# Mutating an antibody Fv against a DUF982 domain-containing protein

The surface covered by this antibody Fv comprised a largely hydrophobic patch of helices, an acidic loop and the C-terminal tail of its target, a DUF982 domain-containing protein from an Alphaproteobacteria bacterium.

Target sequence: MAIRVLLHGDVWFAPEDIAVLTAAFELALHKLELADRQDPLVVALAKFIIELAKAGERDPDKLCEGALKILRKSQLKL

Starting Fv: VH: QVQLLQGGAGLLKPSETLSLTCAVYGGSVSDYGWSWIRQPPGKGLEWIGEIDQDGNTNYNPSLESRISISVDTSKNQVFLRVRFVTAADTAVYFCSGLAYDRKKGTAINIWGQGTMVTVSS VL: DIVMTQSPLSLPVTPGEPASISCRSSQSLLSEIYALLLVWYLQKPGQAPHLLIYLGSSRASGVPGRFSGSGSGTDFTLKISRVEVEDVGVYYCMQSTLTPNTFGQGTKLEIK

Co-folded model of the target and the binder:
């Protein structure tokens, strides 16, 4: 799974947590209409979601919205 | 290709209002996120603020009470106003647009030419 | 405010040699996000700045491959593998993780 590849092995997530991260990631890609998993923006979104989850968030909707808010700080207009 | 042309008066007296425009040519103002940045002569860059695609603004707190940023889609322009200027507001002012090209997977960043603003005593 | 401290402030380089510019943030919370929202600009003499690196390590359109960005925690680096004469100017890092967005003081790269 693409988001799993970006976990650098320094933080362990249970399988159900990985499923939550994956759901949040797929929701963010859908909302932004992004499909290319090698796209720098897609990679960045996955990393935002991982960092929010490290801070304790486990609701996929809140993870997605949090990642989109972080992206908005970059001012990259799609 | 998209180009930005800045306008507005560059010489002000203390307490006047600075009004700057950034006109978009060859593209749409709605395609970019917008920022204003200034640079005092011989010094570094200072972020003034930004406006997103929904019209939400985010301002440097050091200036927040005195500034406004807006977009006029009918004129295809971005605006900056700074009220009650002082000598500390003397700087080159830049507008900057940022977009993400989904097809190429790259950022596109455009800047105006800069407007030198001098506030005299 | 997050203070971004650049080092060195002046960087004389011989063309063809590598160059490295450091940027350090005063706050380390959410360090991976800072790395991803840290950007690099170049302001060539007499010009407006232009974007070099965004999203941590991605080169903006038209930026040569000799430029690379990296970092984590509070420490970020822009590297030029082989300096060209056209690379002269002032380099700025900027963070946009916490309002206000803040720039480093700039690093003036010049040919010695």

Residues are numbered sequentially along each chain, not by an antibody convention. All structures and binding outcomes were computed, and none was measured. Each variant was built on and compared with the template, the best design up to that point.

## Light-chain S96T

Light-chain S96, in CDR-L3, hydrogen-bonded to the backbone of target K73. With threonine in its place, predicted affinity held steady, and the template was kept. The hydrogen bond survived, suggesting that either small hydroxyl side chain could serve.

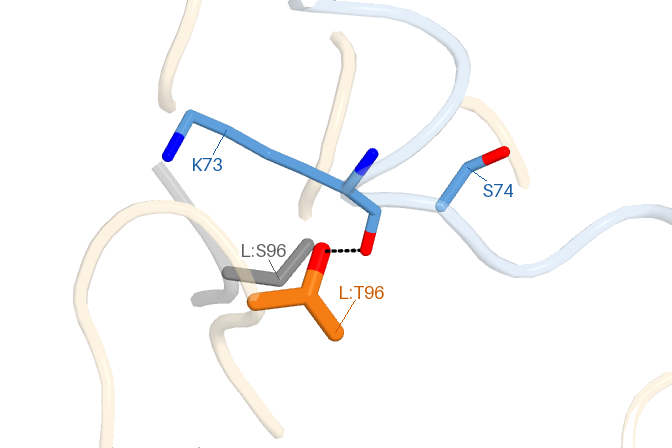
Light-chain S96T beside target K73 and S74, with the old side chain gray, the new one orange and target residues blue. Throughout, dashed lines are the polar contacts of just the one model drawn; only those that persist from model to model count as bonds in the text.

## Light-chain S58D

Light-chain S58, in CDR-L2, only grazed target P40. Mutation to aspartate greatly destabilized the modelled complex and was discarded. No reliable binding arrangement emerged. Repulsion from target D39, next to P40, was a possible cause, but the contacts could not establish it.

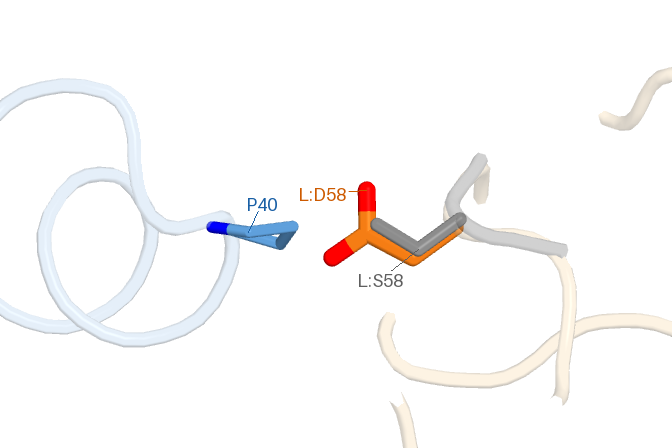
Light-chain S58D near target P40, with the variant laid onto the template's pose.

## Heavy-chain Y100Q and light-chain T97Y

Heavy-chain Y100, in CDR-H3, packed against target D39, L41, L76 and L78 and hydrogen-bonded to D39 and the backbones of L41 and K77. Light-chain T97, in CDR-L3, bonded through its backbone to target K73. In predicted binding, the template held a large advantage over the double variant.

Light-chain Y97 preserved the backbone bond. Heavy-chain Q100 still reached target D39 and L41 but lost the tail. The missing aromatic bridge was the likelier cause, although the mutations were not separated.

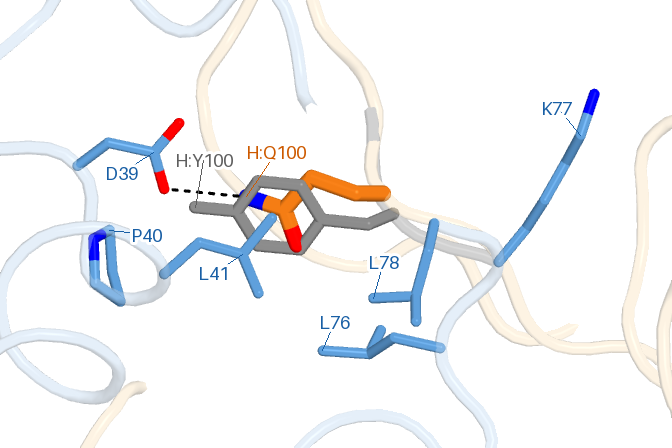
Heavy-chain Y100Q among target D39, L41, L76 and L78.

## Heavy-chain L98F

Heavy-chain L98, in CDR-H3, packed against target Q75 and L76. The phenylalanine variant showed a large loss of predicted affinity and was dropped. The ring touched the same residues, but heavy-chain E50 lost target Q75, and heavy-chain Y100 lost its bond to the target L41 backbone. The extra bulk probably displaced its neighbors.

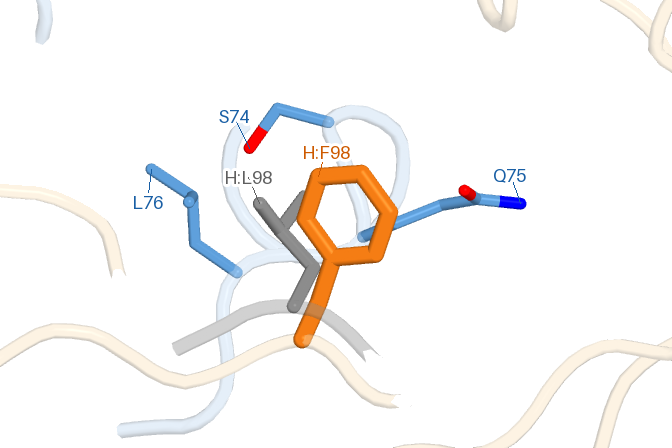
Heavy-chain L98F beside target S74, Q75 and L76.

## Heavy-chain W34L

Heavy-chain W34, in CDR-H1, formed a backbone hydrogen bond to target Q75. After mutation to leucine, the Fv was expected to bind about as tightly as the template, which stayed in place. The bond persisted, as suited a contact that did not involve the indole ring.

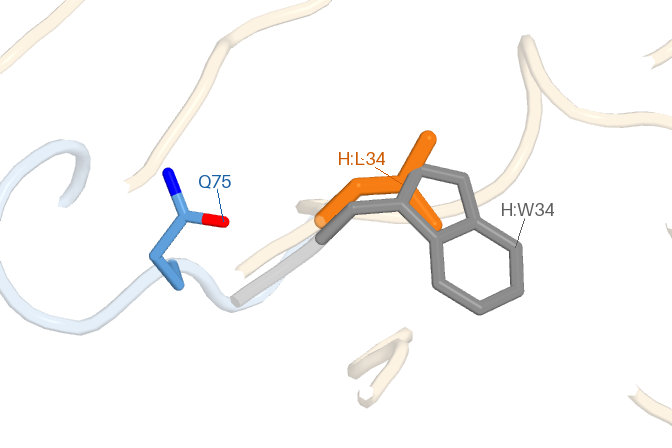
Heavy-chain W34L beside target Q75.

## Heavy-chain R102L and light-chain T97S

Heavy-chain R102, in CDR-H3, bonded to the backbone of target L32 and packed against target L34 and L78, while light-chain T97 bonded to target K73. Predicted binding was essentially level with the template, so neither mutation was adopted.

Heavy-chain L102 retained target L34 and made a backbone bond to target R37, and light-chain S97 kept its backbone bond. These contacts may have offset those lost with the arginine.

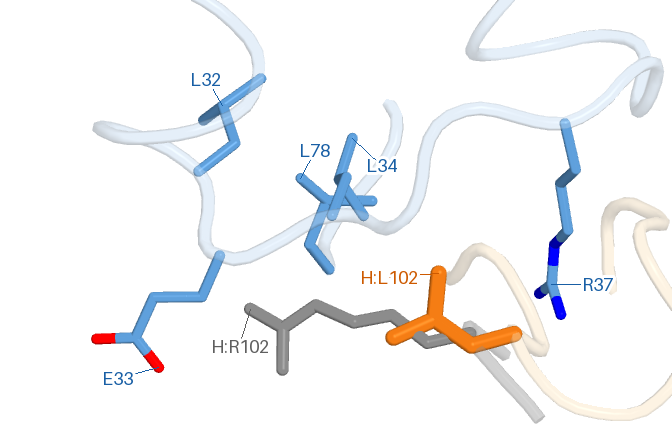
Heavy-chain R102L near target L32, L34, R37 and L78.

## Heavy-chain G33I and G105K

Heavy-chain G33, in CDR-H1, brushed target Q75 and K77, and heavy-chain G105, in CDR-H3, brushed target D39 and P40. With isoleucine and lysine at these positions, predicted affinity rose, and the variant became the template.

Heavy-chain I33 packed against target Q75 and K77. Heavy-chain K105 lay against target D36 and D39, forming a salt bridge with D36. Filling space beside the tail and bringing positive charge to the acidic loop could each have helped, evidently outweighing contacts lost by heavy-chain Y100 and R102.

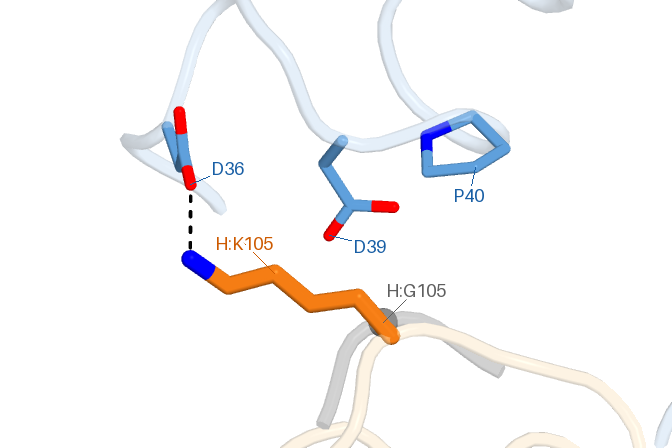
Heavy-chain G105K beside target D36, D39 and P40.

## Heavy-chain A99G and K105S

Heavy-chain A99, in CDR-H3, lightly touched target L76 and K77, and heavy-chain K105 paired with target D36. The two mutations destabilized the modelled complex and were not retained.

Heavy-chain S105 hydrogen-bonded to target D39, but the salt bridge was gone. Heavy-chain G99 remained marginal to the interface, while neighboring Y100 lost target L78 and its backbone bond to target K77. Lost charge, a more flexible loop or both may have been responsible.

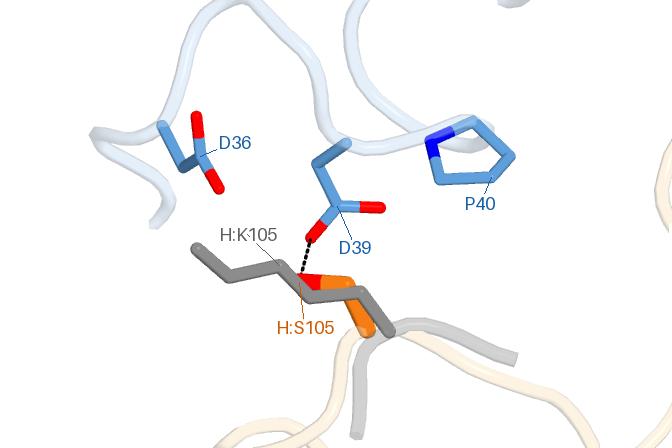
Heavy-chain K105S beside target D36, D39 and P40.

## Heavy-chain Y100L and light-chain L36F

Heavy-chain Y100 linked target D39 and L41 to the tail, and light-chain L36, in CDR-L1, packed against target K47 and F48. The computed comparison strongly favored the template, and the variant could not be placed on the target with confidence. Losing the tyrosine's ring and hydroxyl was a plausible cause, though the phenylalanine may have contributed.

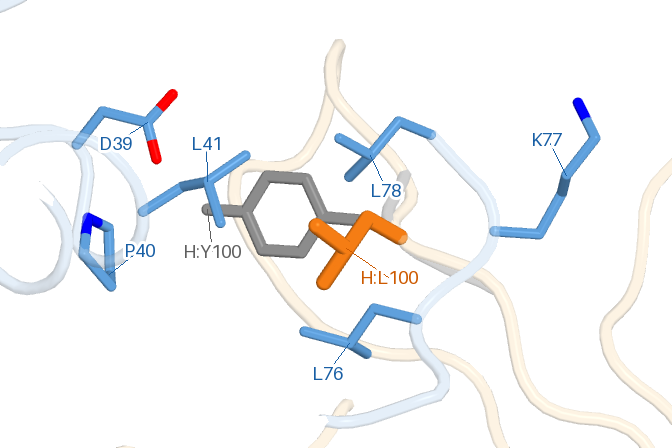
Heavy-chain Y100L among target D39, L41, L76 and L78, with the variant laid onto the template's pose.

## Light-chain S96T on the template carrying heavy-chain I33 and K105

Light-chain S96 still bonded to the backbone of target K73. The threonine variant showed no appreciable change in predicted affinity, and serine was kept. The bond again survived, and the added methyl group apparently offered nothing.

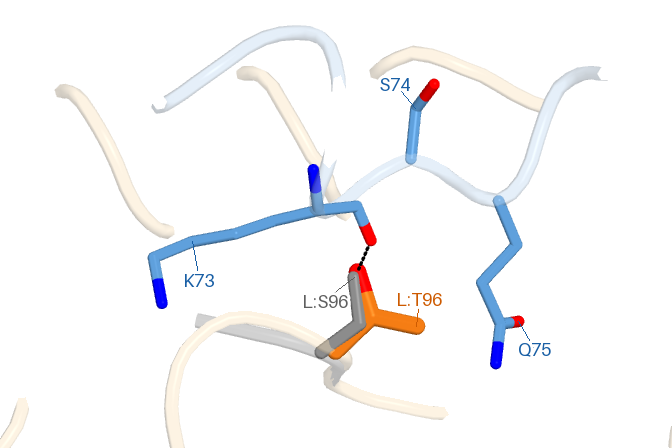
Light-chain S96T beside target K73, S74 and Q75.

## Heavy-chain L98Q and Y100L

Heavy-chain L98 and Y100 both packed against target L76 and made backbone bonds with target K77, among their other contacts. Following these mutations, the Fv was predicted to bind far less tightly, and the template was retained.

Heavy-chain Q98 bonded to the backbone of target Q75 but no longer packed against the tail. Heavy-chain L100 touched target P40, L41 and L76 but lacked the bond to D39. Neither paired with target K77. A new salt bridge from heavy-chain R102 to target D39 apparently could not compensate for the loosened tail.

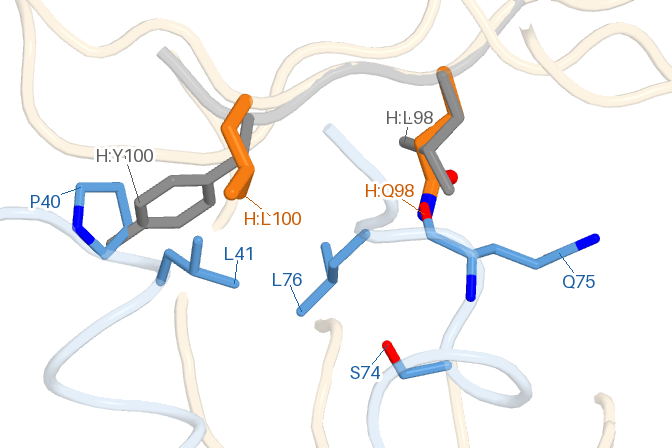
Heavy-chain Y100L and L98Q near target P40, L41, Q75 and L76, with the template laid onto the variant's pose.

## Light-chain L55E and T97R

Light-chain L55, in CDR-L2, packed against target A44 and L76, and light-chain T97 bonded to target K73. Predicted binding deteriorated sharply, and the pair was rejected. No dependable model of the complex resulted. Glutamate probably suited its hydrophobic surroundings poorly, but arginine near target K73 could also have been unfavorable.

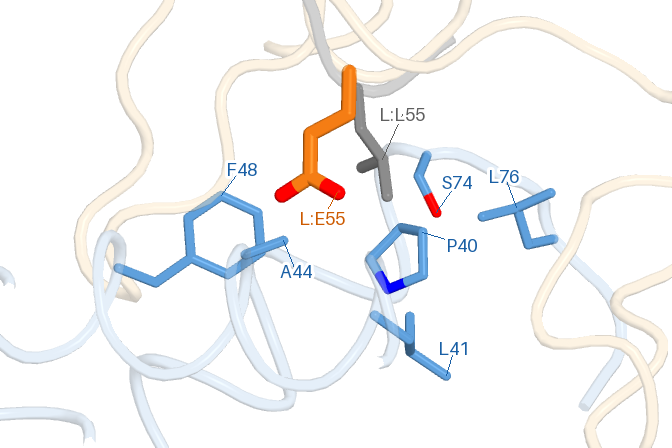
Light-chain L55E near target A44, F48 and L76, with the variant laid onto the template's pose.

## Heavy-chain A107L

Heavy-chain A107, in CDR-H3, made only glancing contact with target L76. With leucine there, predicted affinity fell steeply, so alanine was kept.

The leucine did pack against target L76, but heavy-chain L98 lost both that residue and its backbone bond to target K77. The new side chain seemed to disrupt existing packing, and gains elsewhere, including a salt bridge from heavy-chain D52 to target K77, did not make up for it.

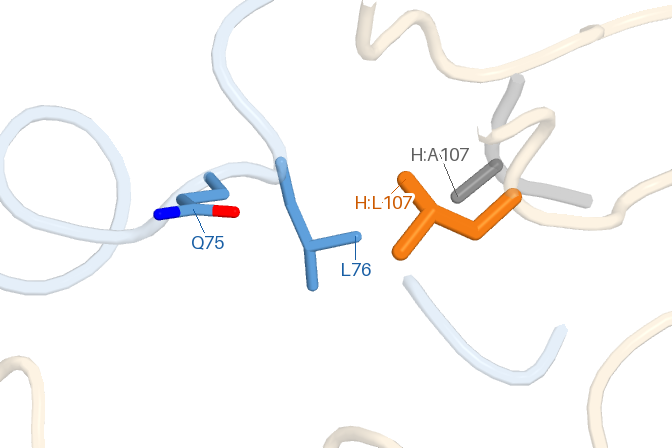
Heavy-chain A107L beside target Q75 and L76.

## Light-chain Y34P

Light-chain Y34, in CDR-L1, had no consistent contact with the target. Mutation to proline stabilized the modelled complex, and this variant became the template.

The proline made no steady contact either, but its neighbors changed. Light-chain E32 exchanged a like-charge encounter with target E51 for a backbone hydrogen bond to it, and light-chain I33 gained packing against target F48. Proline restricts backbone rotation and probably held the loop in a better-fitting shape.

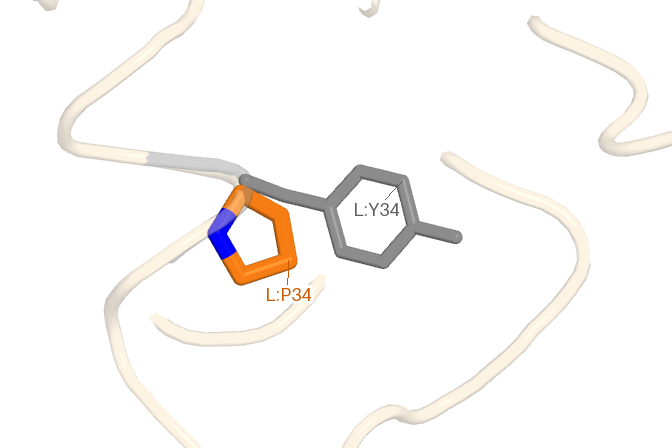
Light-chain Y34P, with no target residue close enough to be drawn.

## Heavy-chain Q53Y and light-chain L36Y

Heavy-chain Q53, in CDR-H2, packed against target K77, and light-chain L36 against target K47 and F48. Variant and template roughly tied in predicted binding, and the template was kept. Both tyrosines preserved the old contacts, and light-chain Y36 also reached target E51. These sites appeared to accommodate rings without profiting from them.

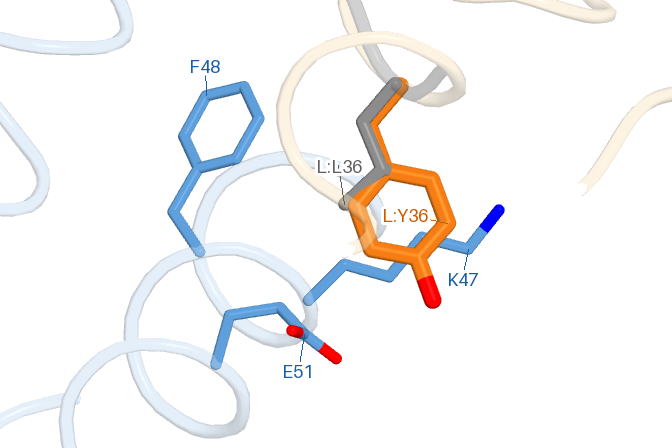
Light-chain L36Y beside target K47, F48 and E51.

## Heavy-chain A107S and light-chain L55H

Heavy-chain A107 lay at the edge of target L76, and light-chain L55 packed against target A44 and L76. The variant showed a large loss of predicted affinity and was set aside.

Heavy-chain S107 still hardly touched the target. Light-chain H55 kept target A44, gained F48 and hydrogen-bonded to S74, but lost L76. Heavy-chain L98 lost its bond to target K77, and the contacts gained with light-chain Y34P disappeared. Either mutation may have disturbed the seating of the tail.

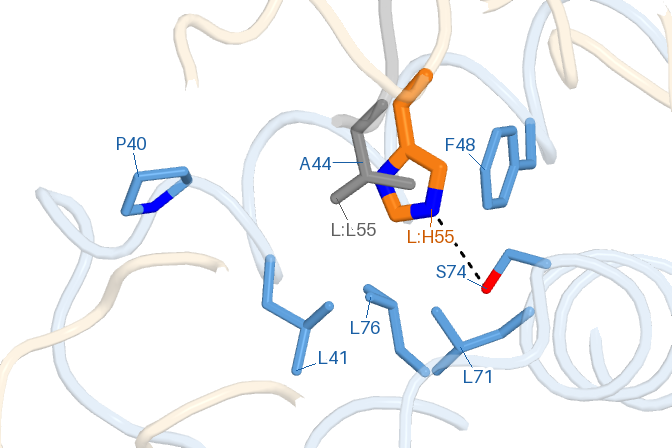
Light-chain L55H among target A44, F48, S74 and L76.

## The resulting design

The best design carried heavy-chain G33I and G105K and light-chain Y34P. Its interface was modelled with confidence, and its predicted binding was far better than that of the starting Fv.

Final Fv: VH: QVQLLQGGAGLLKPSETLSLTCAVYGGSVSDYIWSWIRQPPGKGLEWIGEIDQDGNTNYNPSLESRISISVDTSKNQVFLRVRFVTAADTAVYFCSGLAYDRKKKTAINIWGQGTMVTVSS VL: DIVMTQSPLSLPVTPGEPASISCRSSQSLLSEIPALLLVWYLQKPGQAPHLLIYLGSSRASGVPGRFSGSGSGTDFTLKISRVEVEDVGVYYCMQSTLTPNTFGQGTKLEIK

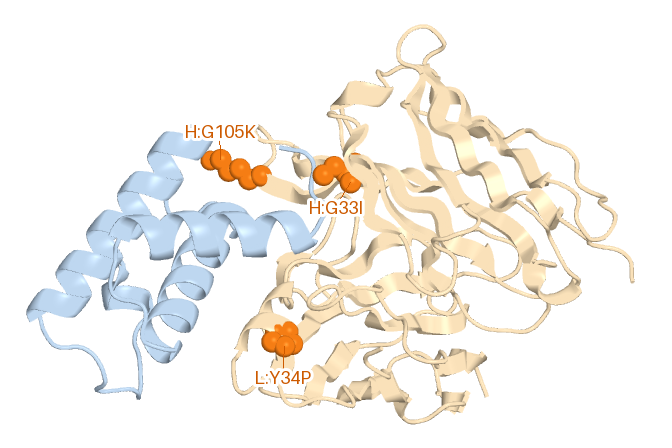
The whole final complex, with the target pale blue, the binder pale orange and the side chains that differ from the start as orange spheres.

## What the target wants from a binder

The predictions favored a close grip on the target's tail, Q75 to L78. Heavy-chain L98 and Y100 and light-chain L55 surrounded target L76, with the heavy-chain pair also bonding to the K77 backbone. This arrangement appeared to need medium-sized aliphatic side chains at heavy-chain 98 and light-chain 55, tyrosine at heavy-chain 100 to bridge to target D39, and a small alanine at heavy-chain 107.

Around this core, the models preferred heavy-chain I33 against the tail together with positively charged heavy-chain K105 at the acidic loop. On the helices, they favored hydrophobic light-chain residues at 33, 36 and 37 against target F48 and its surroundings, supported by proline at 34. Light-chain 96 accepted either serine or threonine.

The predictions argued against extra bulk at heavy-chain 98 or 107 and aspartate at light-chain 58. Replacing heavy-chain Y100 or putting a polar residue at light-chain 55 also fared badly, although these changes were only tried alongside other mutations.